Researcher: Which surface of the target does the binder cover? The target is the copper chaperone PCu(A)C, possibly one domain of it, and the binder is an 82-residue minibinder.
Target: MNKIIAIAILIFTNALYAMDNQQNIQMKDFYIVLLQGANSASGYGVIKNNSSKTDTLMSVSSDNASVMLHQTQIHSGMANMAYHSKFSINANDSLVLKPMSYHLMLTHISKDIRRDTDAIMIKFEFKNSGIMSVKIPILSRHKYD
Starting binder: MDDEDDEELEELLDAVDAQFEAAAAEDRPTEETENQIFFLLRELLELGVPRSRVRRFRRRLLEAGVISNAEALRRAFRELAR

Folding the sequences together gives this model.
């Protein structure tokens, strides 16, 4: 095996090993947009499945709000929102939550959150990886002031 | 944005406009309708859609009476469009 091939294999295997040393499910770049006076908020971020098997997001919840996984779609020439009760993430793939696509919809938000809190705790339940609780910052109170 | 992103954005804006037209036709706005409208406005601004385009939707919603709190809508618009 020549040096170029061996170097490429070594680099690739080191990258895979580093990924395997992290959690099976990785939560990245999460934030919540909650505007003053609004009754709802949206959550964005990336859920990466670093494992070798498909895993399924079975539920999302919070003690401080009703939380649902939604998707903004164009249907019959109109923007509509579809509810997803579950979402399967293939091995080494991601669920990307971004504007006008998949997102967390938060409603019935506790008054304590609206006045004094910089973050909301959200629980993500995965079929294989179990429950992950993530403290997600509220960007609208900090970024836009 | 490249040409494909611009065309996709225009299609999205047209679909959002159609949703606002449907909401404006309601006799009495519901909490659900108002929440959906604020959500769509929030997403457009988060995408970086120019304020002039979002202002068109805001004006239509206020004229139709779909948004019950004009000051809250105005504040939300200012906070996101910075």
């Amino acid at each position: 095996m020549n040096k170029i091939i061996a170097i490429a294999i070594l680099i690739f295997t080191n990258a895979l090993y580093a990924m395997d040393n992290q959690q099976n499910i990785q939560m990245k770049d999460f934030y919540i947009v909650l505007l003053q006076g609004a009754n709802s908020a949206s959550g964005y971020g990336v859920i990466k499945n670093n494992s070798s098997k498909t895993d399924t997001l079975m539920s999302v919840s919070s003690d401080n709000a009703s939380v649902m996984l939604h998707q903004t779609q164009i249907h019959s020439g109109m923007a509509n929102m579809a509810y997803h009760s579950k979402f399967s993430i293939n091995a080494n793939d991601s669920l990307v939550l971004k504007p006008m696509s998949y997102h967390l919809m938060l409603t019935h938000i506790s008054k304590d959150i609206r006045r004094d809190t910089d973050a909301i705790m959200i629980k993500f339940e995965f079929k294989n990886s179990g429950i992950m609780s993530v403290k997600i910052p509220i960007l609208s109170r900090h970024k836009y002031d | 944005m490249d040409d494909e992103d611009d065309e996709e954005l225009e299609e999205l804006l047209d679909a959002v406009d159609a949703q606002f037209e449907a909401a404006a036709a309601e006799d009495r706005p519901t909490e659900e309708t108002e929440n959906q409208i604020f959500f769509l406005l929030r997403e457009l601004l988060e995408l970086g859609v120019p304020r002039s385009r979002v202002r068109r939707f805001r004006r239509r919603l206020l004229e139709a009476g779909v948004i019950s709190n004009a000051e809250a809508l105005r504040r939300a618009f200012r906070e996101l469009a910075r």

Modeller: One face of neighbouring strands, plus the loops at their edges. Much of it is apolar: Val33, Leu35, Tyr44, Ile74, Met78, Met81, Pro99, Met100 and Met105. Ser40, Ser42, Thr72 and exposed backbone offer hydrogen bonds. The binder is a bundle of four helices, and its starting pose is too uncertain to read contacts from. These structures are all predicted, and the binding labels come from scoring their interfaces, not from measurement.

Researcher: The first design carries Glu46 to Leu in helix 2 and Glu79 to Asp in helix 4. What did the old residues touch?

Modeller: Nothing that can be assigned, given the uncertain starting pose. The design outperforms the start in silico and becomes the working design. Leu46 now lies against target Val33, Tyr44 and Pro99, while Asp79 hydrogen-bonds to the backbone of Gln36 and forms a salt bridge with Arg141. An apolar side chain probably suits the first patch, though the pair's effects can't be separated.

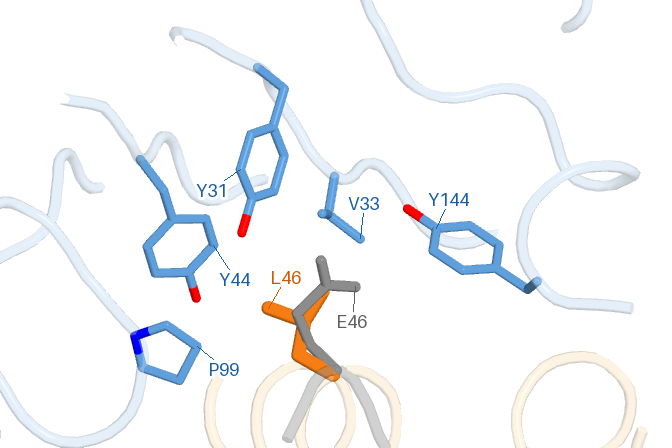
Glu46 to Leu, with the old side chain gray, the new one orange and target residues including Val33, Tyr44 and Pro99 blue. Dashes in these pictures mark polar contacts in a single prediction; the text counts only contacts that most of the models share.

Researcher: Next, Glu31 to Arg and Glu34 to Thr, both in helix 2. Glu31 hydrogen-bonds to target His108; Glu34 has no lasting contact.

Modeller: This pair is predicted to be neutral, so the working design stays. Neither new residue holds a steady contact. Elsewhere, binder Glu43 gains a hydrogen bond to Thr72, while Phe39 loses Ser42 and binder Ala72 loses Gly37. The His108 contact is perhaps dispensable.

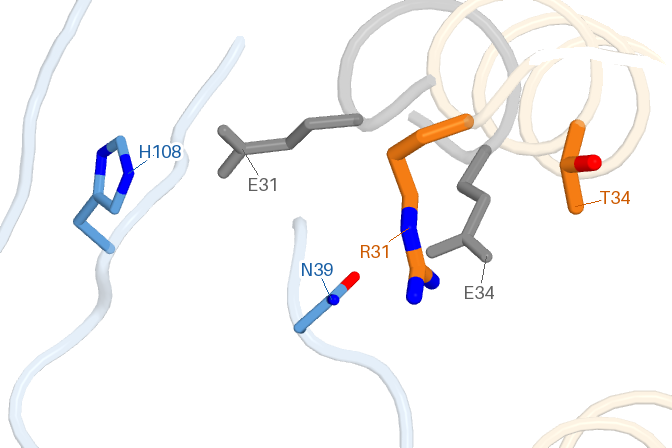
Glu31 to Arg and Glu34 to Thr, near target Asn39 and His108.

Researcher: Now Ala15 to Asn in helix 1, with Arg42 to Phe and Glu43 to Asp in helix 2. Ala15 sits against Ile74, Met78 and Ala79, and its backbone hydrogen-bonds with that of Ala79. Arg42 lies along Val33, Leu35 and Ala41 and hydrogen-bonds to Ser40 and Ser42. Glu43 hydrogen-bonds to Tyr44 and the Met100 backbone, and rests on Pro99.

Modeller: In silico, this design underperforms by a wide margin, and it is set aside. Its pose is too uncertain to show new contacts. One suspect is Asn15, larger and more polar than alanine in an apolar spot, but three substitutions arrive together.

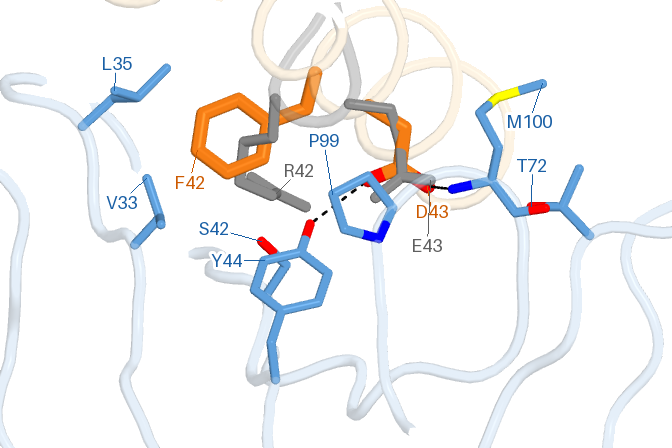
Arg42 to Phe and Glu43 to Asp, near target Val33, Leu35, Ser42, Tyr44 and Met100.

Researcher: What about Asp14 to Lys in helix 1 with Glu43 to Gly? Asp14 only grazes Gly77, and Glu43 has the contacts just described.

Modeller: Together they are predicted to be deleterious, and the working design is unchanged. No new contacts can be read reliably. Glycine has no side chain to replace glutamate's hydrogen bonds, which may be the cause, though Lys14 can't be excluded.

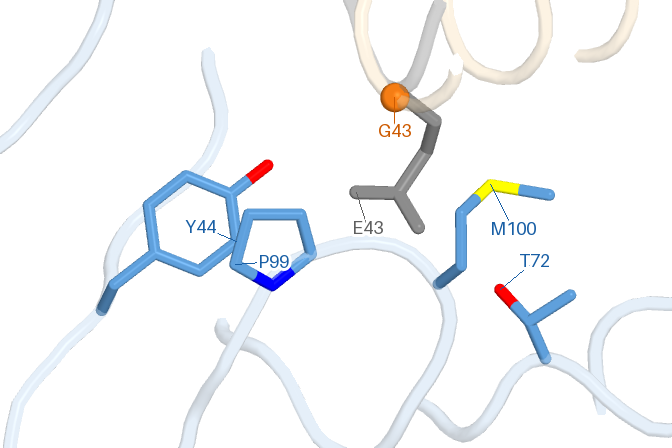
Glu43 to Gly, near target Tyr44, Thr72, Pro99 and Met100.

Researcher: Then Phe38 to Tyr and Glu43 to Tyr, both in helix 2. Phe38 rests on target Ala38, and Glu43 still bridges Tyr44 and Met100.

Modeller: This design is far behind the working design in silico, which it doesn't replace. The new pose is unreliable, so any replacement contacts are unknown. Tyrosine at 43 is bulkier and lacks glutamate's negative charge, a plausible problem, but Tyr38 changes too.

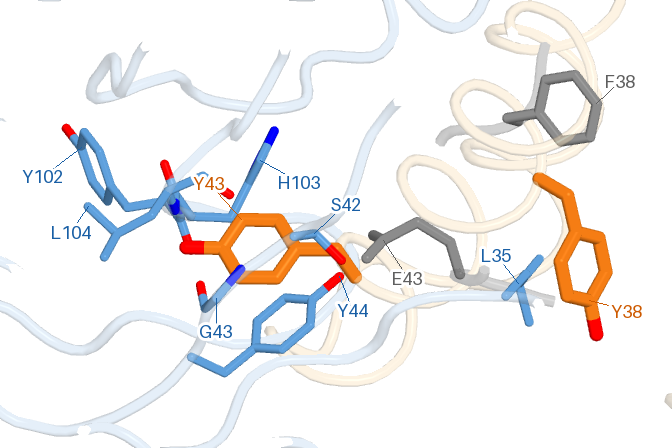
Glu43 to Tyr and Phe38 to Tyr, laid onto the earlier design's pose near target Ser42, Tyr44 and His103.

Researcher: Glu43 to Tyr also appears with Asp79 to Trp. Asp79 holds the Gln36 backbone and Arg141; Glu43's contacts are as before.

Modeller: The combination is predicted to be strongly deleterious and isn't carried forward. Again no trustworthy pose emerges. Loss of the acid at 43 is a reasonable suspicion, as Tyr43 is common to both designs, but Trp79 may contribute here.

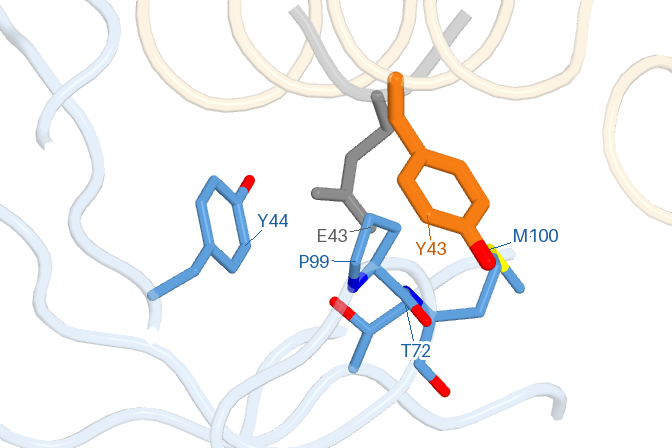
Glu43 to Tyr, laid onto the earlier design's pose near target Tyr44, Thr72, Pro99 and Met100.

Researcher: Consider Glu34 to Ala and Arg42 to Tyr. Glu34 has no steady partner, while Arg42 spans Val33 to Ser42 with its hydrogen bonds.

Modeller: Predicted neutral; the working design keeps its arginine. Tyr42 retains Val33 and Leu35 but loses the serine contacts, and Ala34 touches nothing steadily. The pose shifts: binder Leu44 gains Met100, while Phe38 leaves Ala38 and Leu46 leaves Val33. Tyrosine's aromatic ring probably preserves the apolar part of the contact.

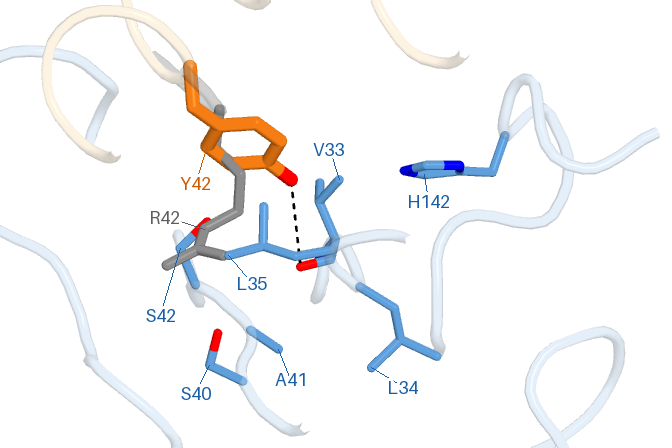
Arg42 to Tyr, near target Val33, Leu35, Ser40, Ala41 and Ser42.

Researcher: Leu12 to Val in helix 1 comes with Glu43 to Asp. Leu12 rests on Met100, and Glu43 has its usual hydrogen bonds.

Modeller: There is little to separate this design from the working design in silico, so nothing is carried forward. Val12 stays on Met100. Asp43 keeps the hydrogen bonds to Tyr44 and the Met100 backbone, and touches Pro99 and Met100. Gln19 also gains Ala79, and Leu40 gains Met81. Aspartate is shorter but has the same charge, which likely explains the tolerance.

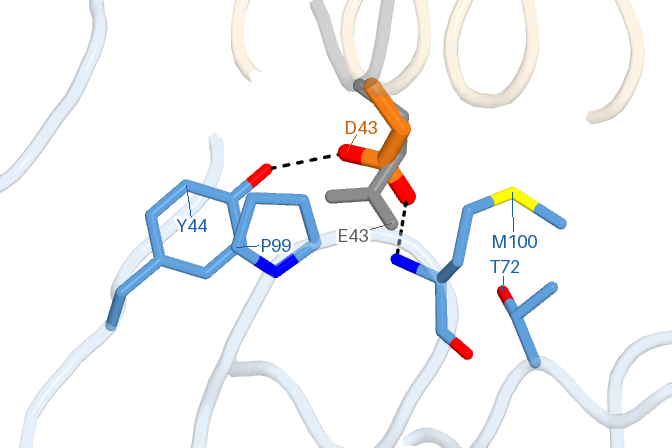
Glu43 to Asp, near target Tyr44, Thr72, Pro99 and Met100.

Researcher: Three together: Asp14 to Asn, Arg78 to Gln and Asp79 to Trp, the last two in helix 4. Asp14 grazes Gly77, Arg78 grazes Arg141, and Asp79 has its salt bridge with Arg141.

Modeller: The set is predicted to be neutral, and the working design stands. Asn14 still grazes Gly77, and Gln78 has no steady contact. Trp79 lies against Leu35, Ser140 and Arg141; its large apolar surface may offset the lost salt bridge.

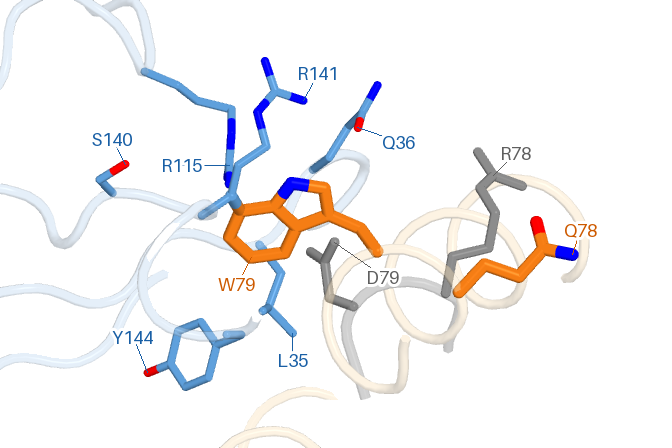
Asp79 to Trp and Arg78 to Gln, near target Leu35, Gln36, Ser140 and Arg141.

Researcher: And Asn35 to Leu in helix 2, Arg78 to Gln, and Arg82 to Asp at the C-terminal end? Asn35 lightly touches Asn39, Ser40 and Thr107. Arg78 grazes Arg141, and Arg82 puts a like charge near it.

Modeller: These too are predicted neutral, and none is kept. Binder Leu35 now rests on Met105, an apolar match that may compensate for the polar touches it gives up. Gln78 and Asp82 make no steady contact, while Glu43 gains Thr72.

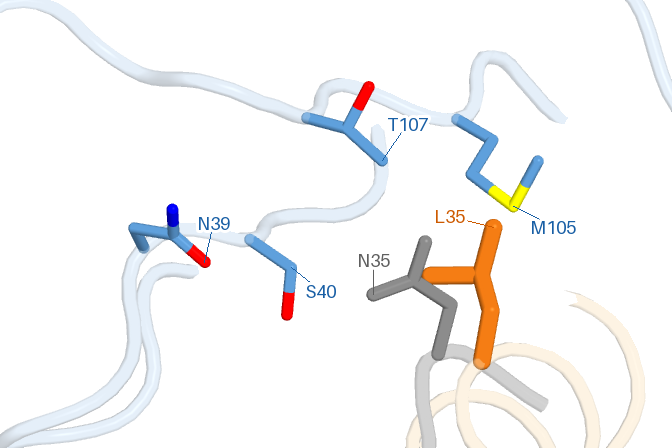
Asn35 to Leu, near target Asn39, Ser40, Met105 and Thr107.

Researcher: The following design has Arg42 to Lys and Leu62 to Glu, the latter in helix 3. Arg42 covers Val33, Leu35 and Ala41 and hydrogen-bonds to Ser40 and Ser42; Leu62 touches no target residue steadily.

Modeller: It outperforms the working design in silico and replaces it, carrying both substitutions forward. Lys42 keeps Leu35 and a hydrogen bond to Ser42, Glu62 stays off the target, and Glu43 gains Thr72. Lysine preserves the positive charge, but with fewer contacts at 42, the interface doesn't clearly explain the gain.

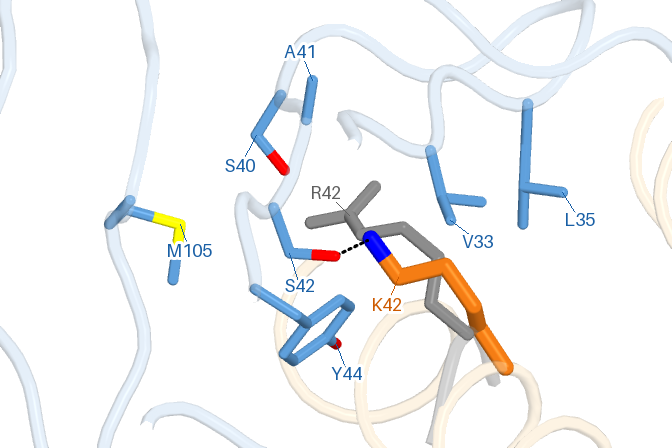
Arg42 to Lys, near target Val33, Leu35, Ser40, Ala41 and Ser42.

Researcher: Now Leu46 to Phe and Leu47 to Arg, neighbours in helix 2. Leu46 meets Val33, Tyr44 and Pro99; Leu47 meets Pro99 and Met100.

Modeller: The prediction is strongly deleterious, and both leucines remain. No dependable pose shows where the new side chains go. Arg47 would put a charge against apolar Pro99 and Met100, a likely cost, but Phe46 could also be responsible.

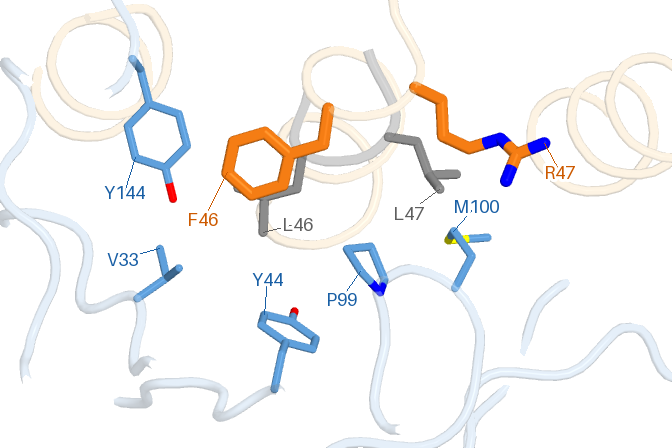
Leu46 to Phe and Leu47 to Arg, laid onto the earlier design's pose near target Val33, Tyr44, Pro99 and Met100.

Researcher: Take Glu31 to Asp, Phe38 to Ile and Glu43 to Asp, all in helix 2. Glu31 grazes Asn39 and Phe38 has no steady contact. Glu43 hydrogen-bonds to Tyr44, Thr72 and the Met100 backbone, and rests on Pro99 and Met100.

Modeller: This design outperforms the working design by a large margin in silico, and all three substitutions are carried forward. Asp43 gives up Thr72 but keeps its other contacts. Ile38 grazes target Leu35, and Asp31 touches nothing steadily. Lys42 gains Tyr44, Phe77 gains Leu35, and Asp79 loses a salt bridge with Arg115. The contacts don't single out a cause.

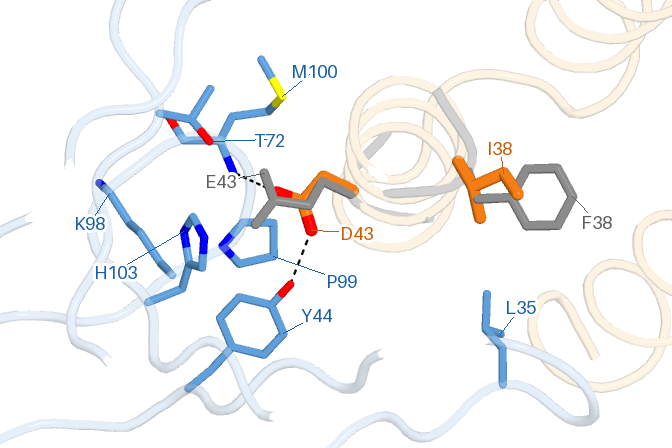
Glu43 to Asp and Phe38 to Ile, near target Leu35, Tyr44, Thr72, Pro99 and Met100.

Researcher: Next, Ala15 to Asn and Gln36 to Glu. Ala15 lies on Ile74 and Met78, with its backbone hydrogen-bonded to that of Ala79; Gln36 rests on Met81.

Modeller: It underperforms badly in silico, leaving the working design as it is. The pose can't be trusted, so new contacts are unknown. Asparagine's added size and polarity at 15 may again be unwelcome, but Glu36 adds a charge near Met81 as well.

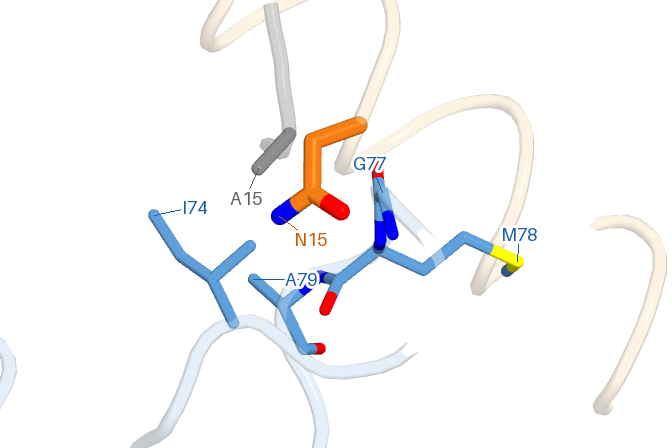
Ala15 to Asn, laid onto the earlier design's pose near target Ile74, Gly77, Met78 and Ala79.

Researcher: Gln36 to Leu, Leu46 to Ala and, in helix 4, Ala81 to Leu? Gln36 rests on Met81, Leu46 on Val33, Tyr44 and Pro99, and binder Ala81 on nothing steady.

Modeller: The trio is predicted to be highly deleterious and is dropped. With no reliable pose, its contacts remain unknown. Alanine at 46 is probably too small to fill leucine's apolar contact, though the other two changes could matter.

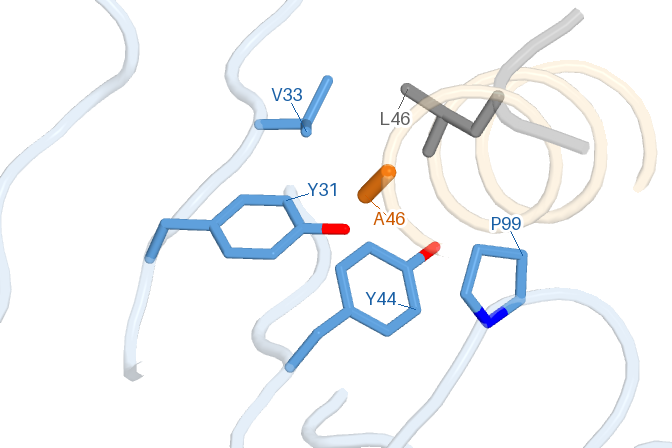
Leu46 to Ala, laid onto the earlier design's pose near target Tyr31, Val33, Tyr44 and Pro99.

Researcher: Then Asp14 to Glu, Ala18 to Leu and Leu47 to Phe. Asp14 grazes Gly77, Ala18 grazes Gly77 and Met78, and Leu47 covers Pro99 and Met100.

Modeller: Predicted neutral, with no change to the working design. Phe47 keeps both of leucine's contacts, as another apolar side chain plausibly can. Leu18 still grazes its neighbours, and Glu14 has no steady contact. Gln19 gains Ala79, while Val16 loses Met100 and Gln36 loses Met81.

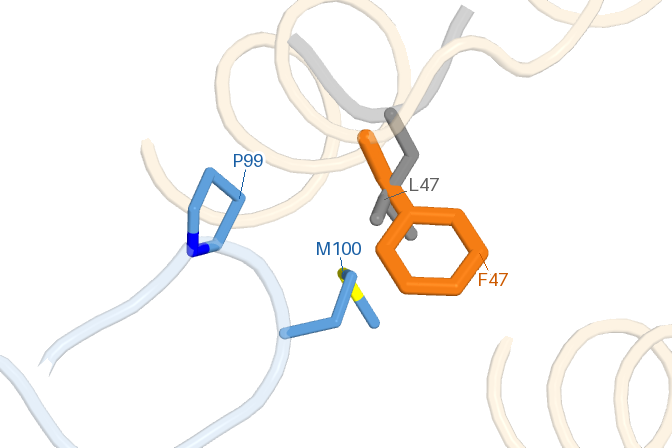
Leu47 to Phe, near target Pro99 and Met100.

Researcher: How does Phe39 to Thr in helix 2 with Phe77 to Leu in helix 4 fare? Phe39 touches Ser42, Met81, His103 and Met105; Phe77 rests on Leu35.

Modeller: The pair is predicted to be beneficial, and both substitutions enter the working design. Thr39 keeps Met81 and His103, and Leu77 keeps Leu35. Ala18 gains Met78 and Asn35 gains a hydrogen bond to Ser40, while Lys42 loses Tyr44. The smaller side chains may ease the fit, but the contacts don't prove it.

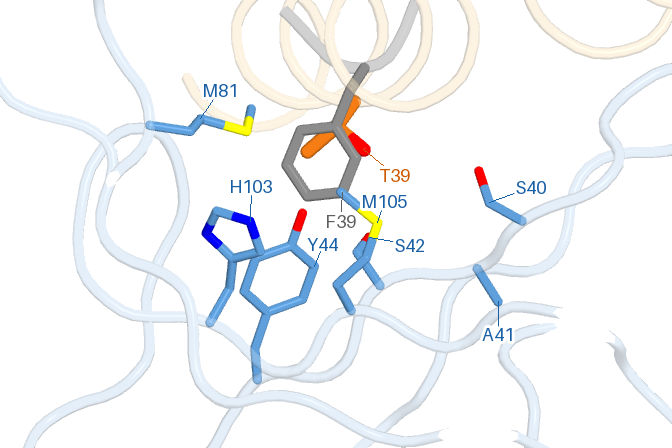
Phe39 to Thr, near target Ser42, Met81, His103 and Met105.

Researcher: Which design finishes best?

Modeller: That one, with the substitutions carried forward before it. It far outperforms the start in silico, and its predicted pose is confident.
Final binder: MDDEDDEELEELLDAVDAQFEAAAAEDRPTDETENQIITLLKDLLLLGVPRSRVRRFRRRLEEAGVISNAEALRRALRDLAR

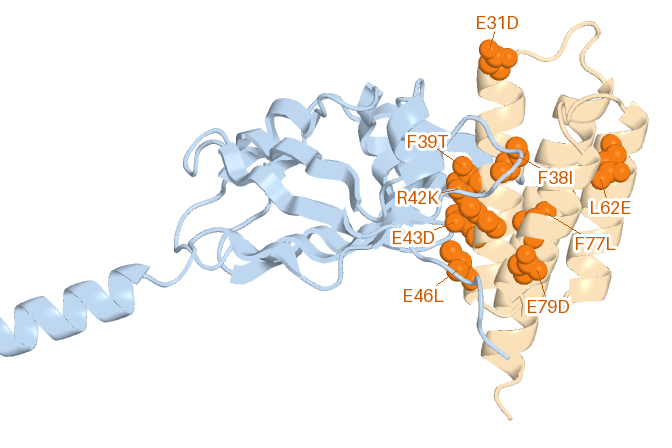
The whole final complex, with the target pale blue, the binder pale orange and the side chains that differ from the start as orange spheres.

Researcher: So what does this target want from a binder?

Modeller: The predictions favor an apolar core from helices 1 and 2, with a few well-placed polar groups. Position 46 favors leucine against Tyr44 and Pro99; the designs with phenylalanine or alanine there fare far worse, though always alongside other changes. Position 47 accepts leucine or phenylalanine on Pro99 and Met100, and arginine is best avoided. Position 15 favors small alanine beside Ile74, Met78 and Ala79, since both designs with asparagine do far worse.

Position 43 wants an acid for Tyr44 and the Met100 backbone. Aspartate is in the final design, while those with glycine or tyrosine lose ground. At 42, lysine reaches Ser42 and the Val33 backbone; arginine and tyrosine look workable. Threonine at 39 and leucine at 77 sit in the best design, but their separate effects are unknown.

The rim, including 31, 34 and 78, seems more forgiving, and even the salt bridge from 79 looks replaceable. Whether any of these designs really binds remains untested.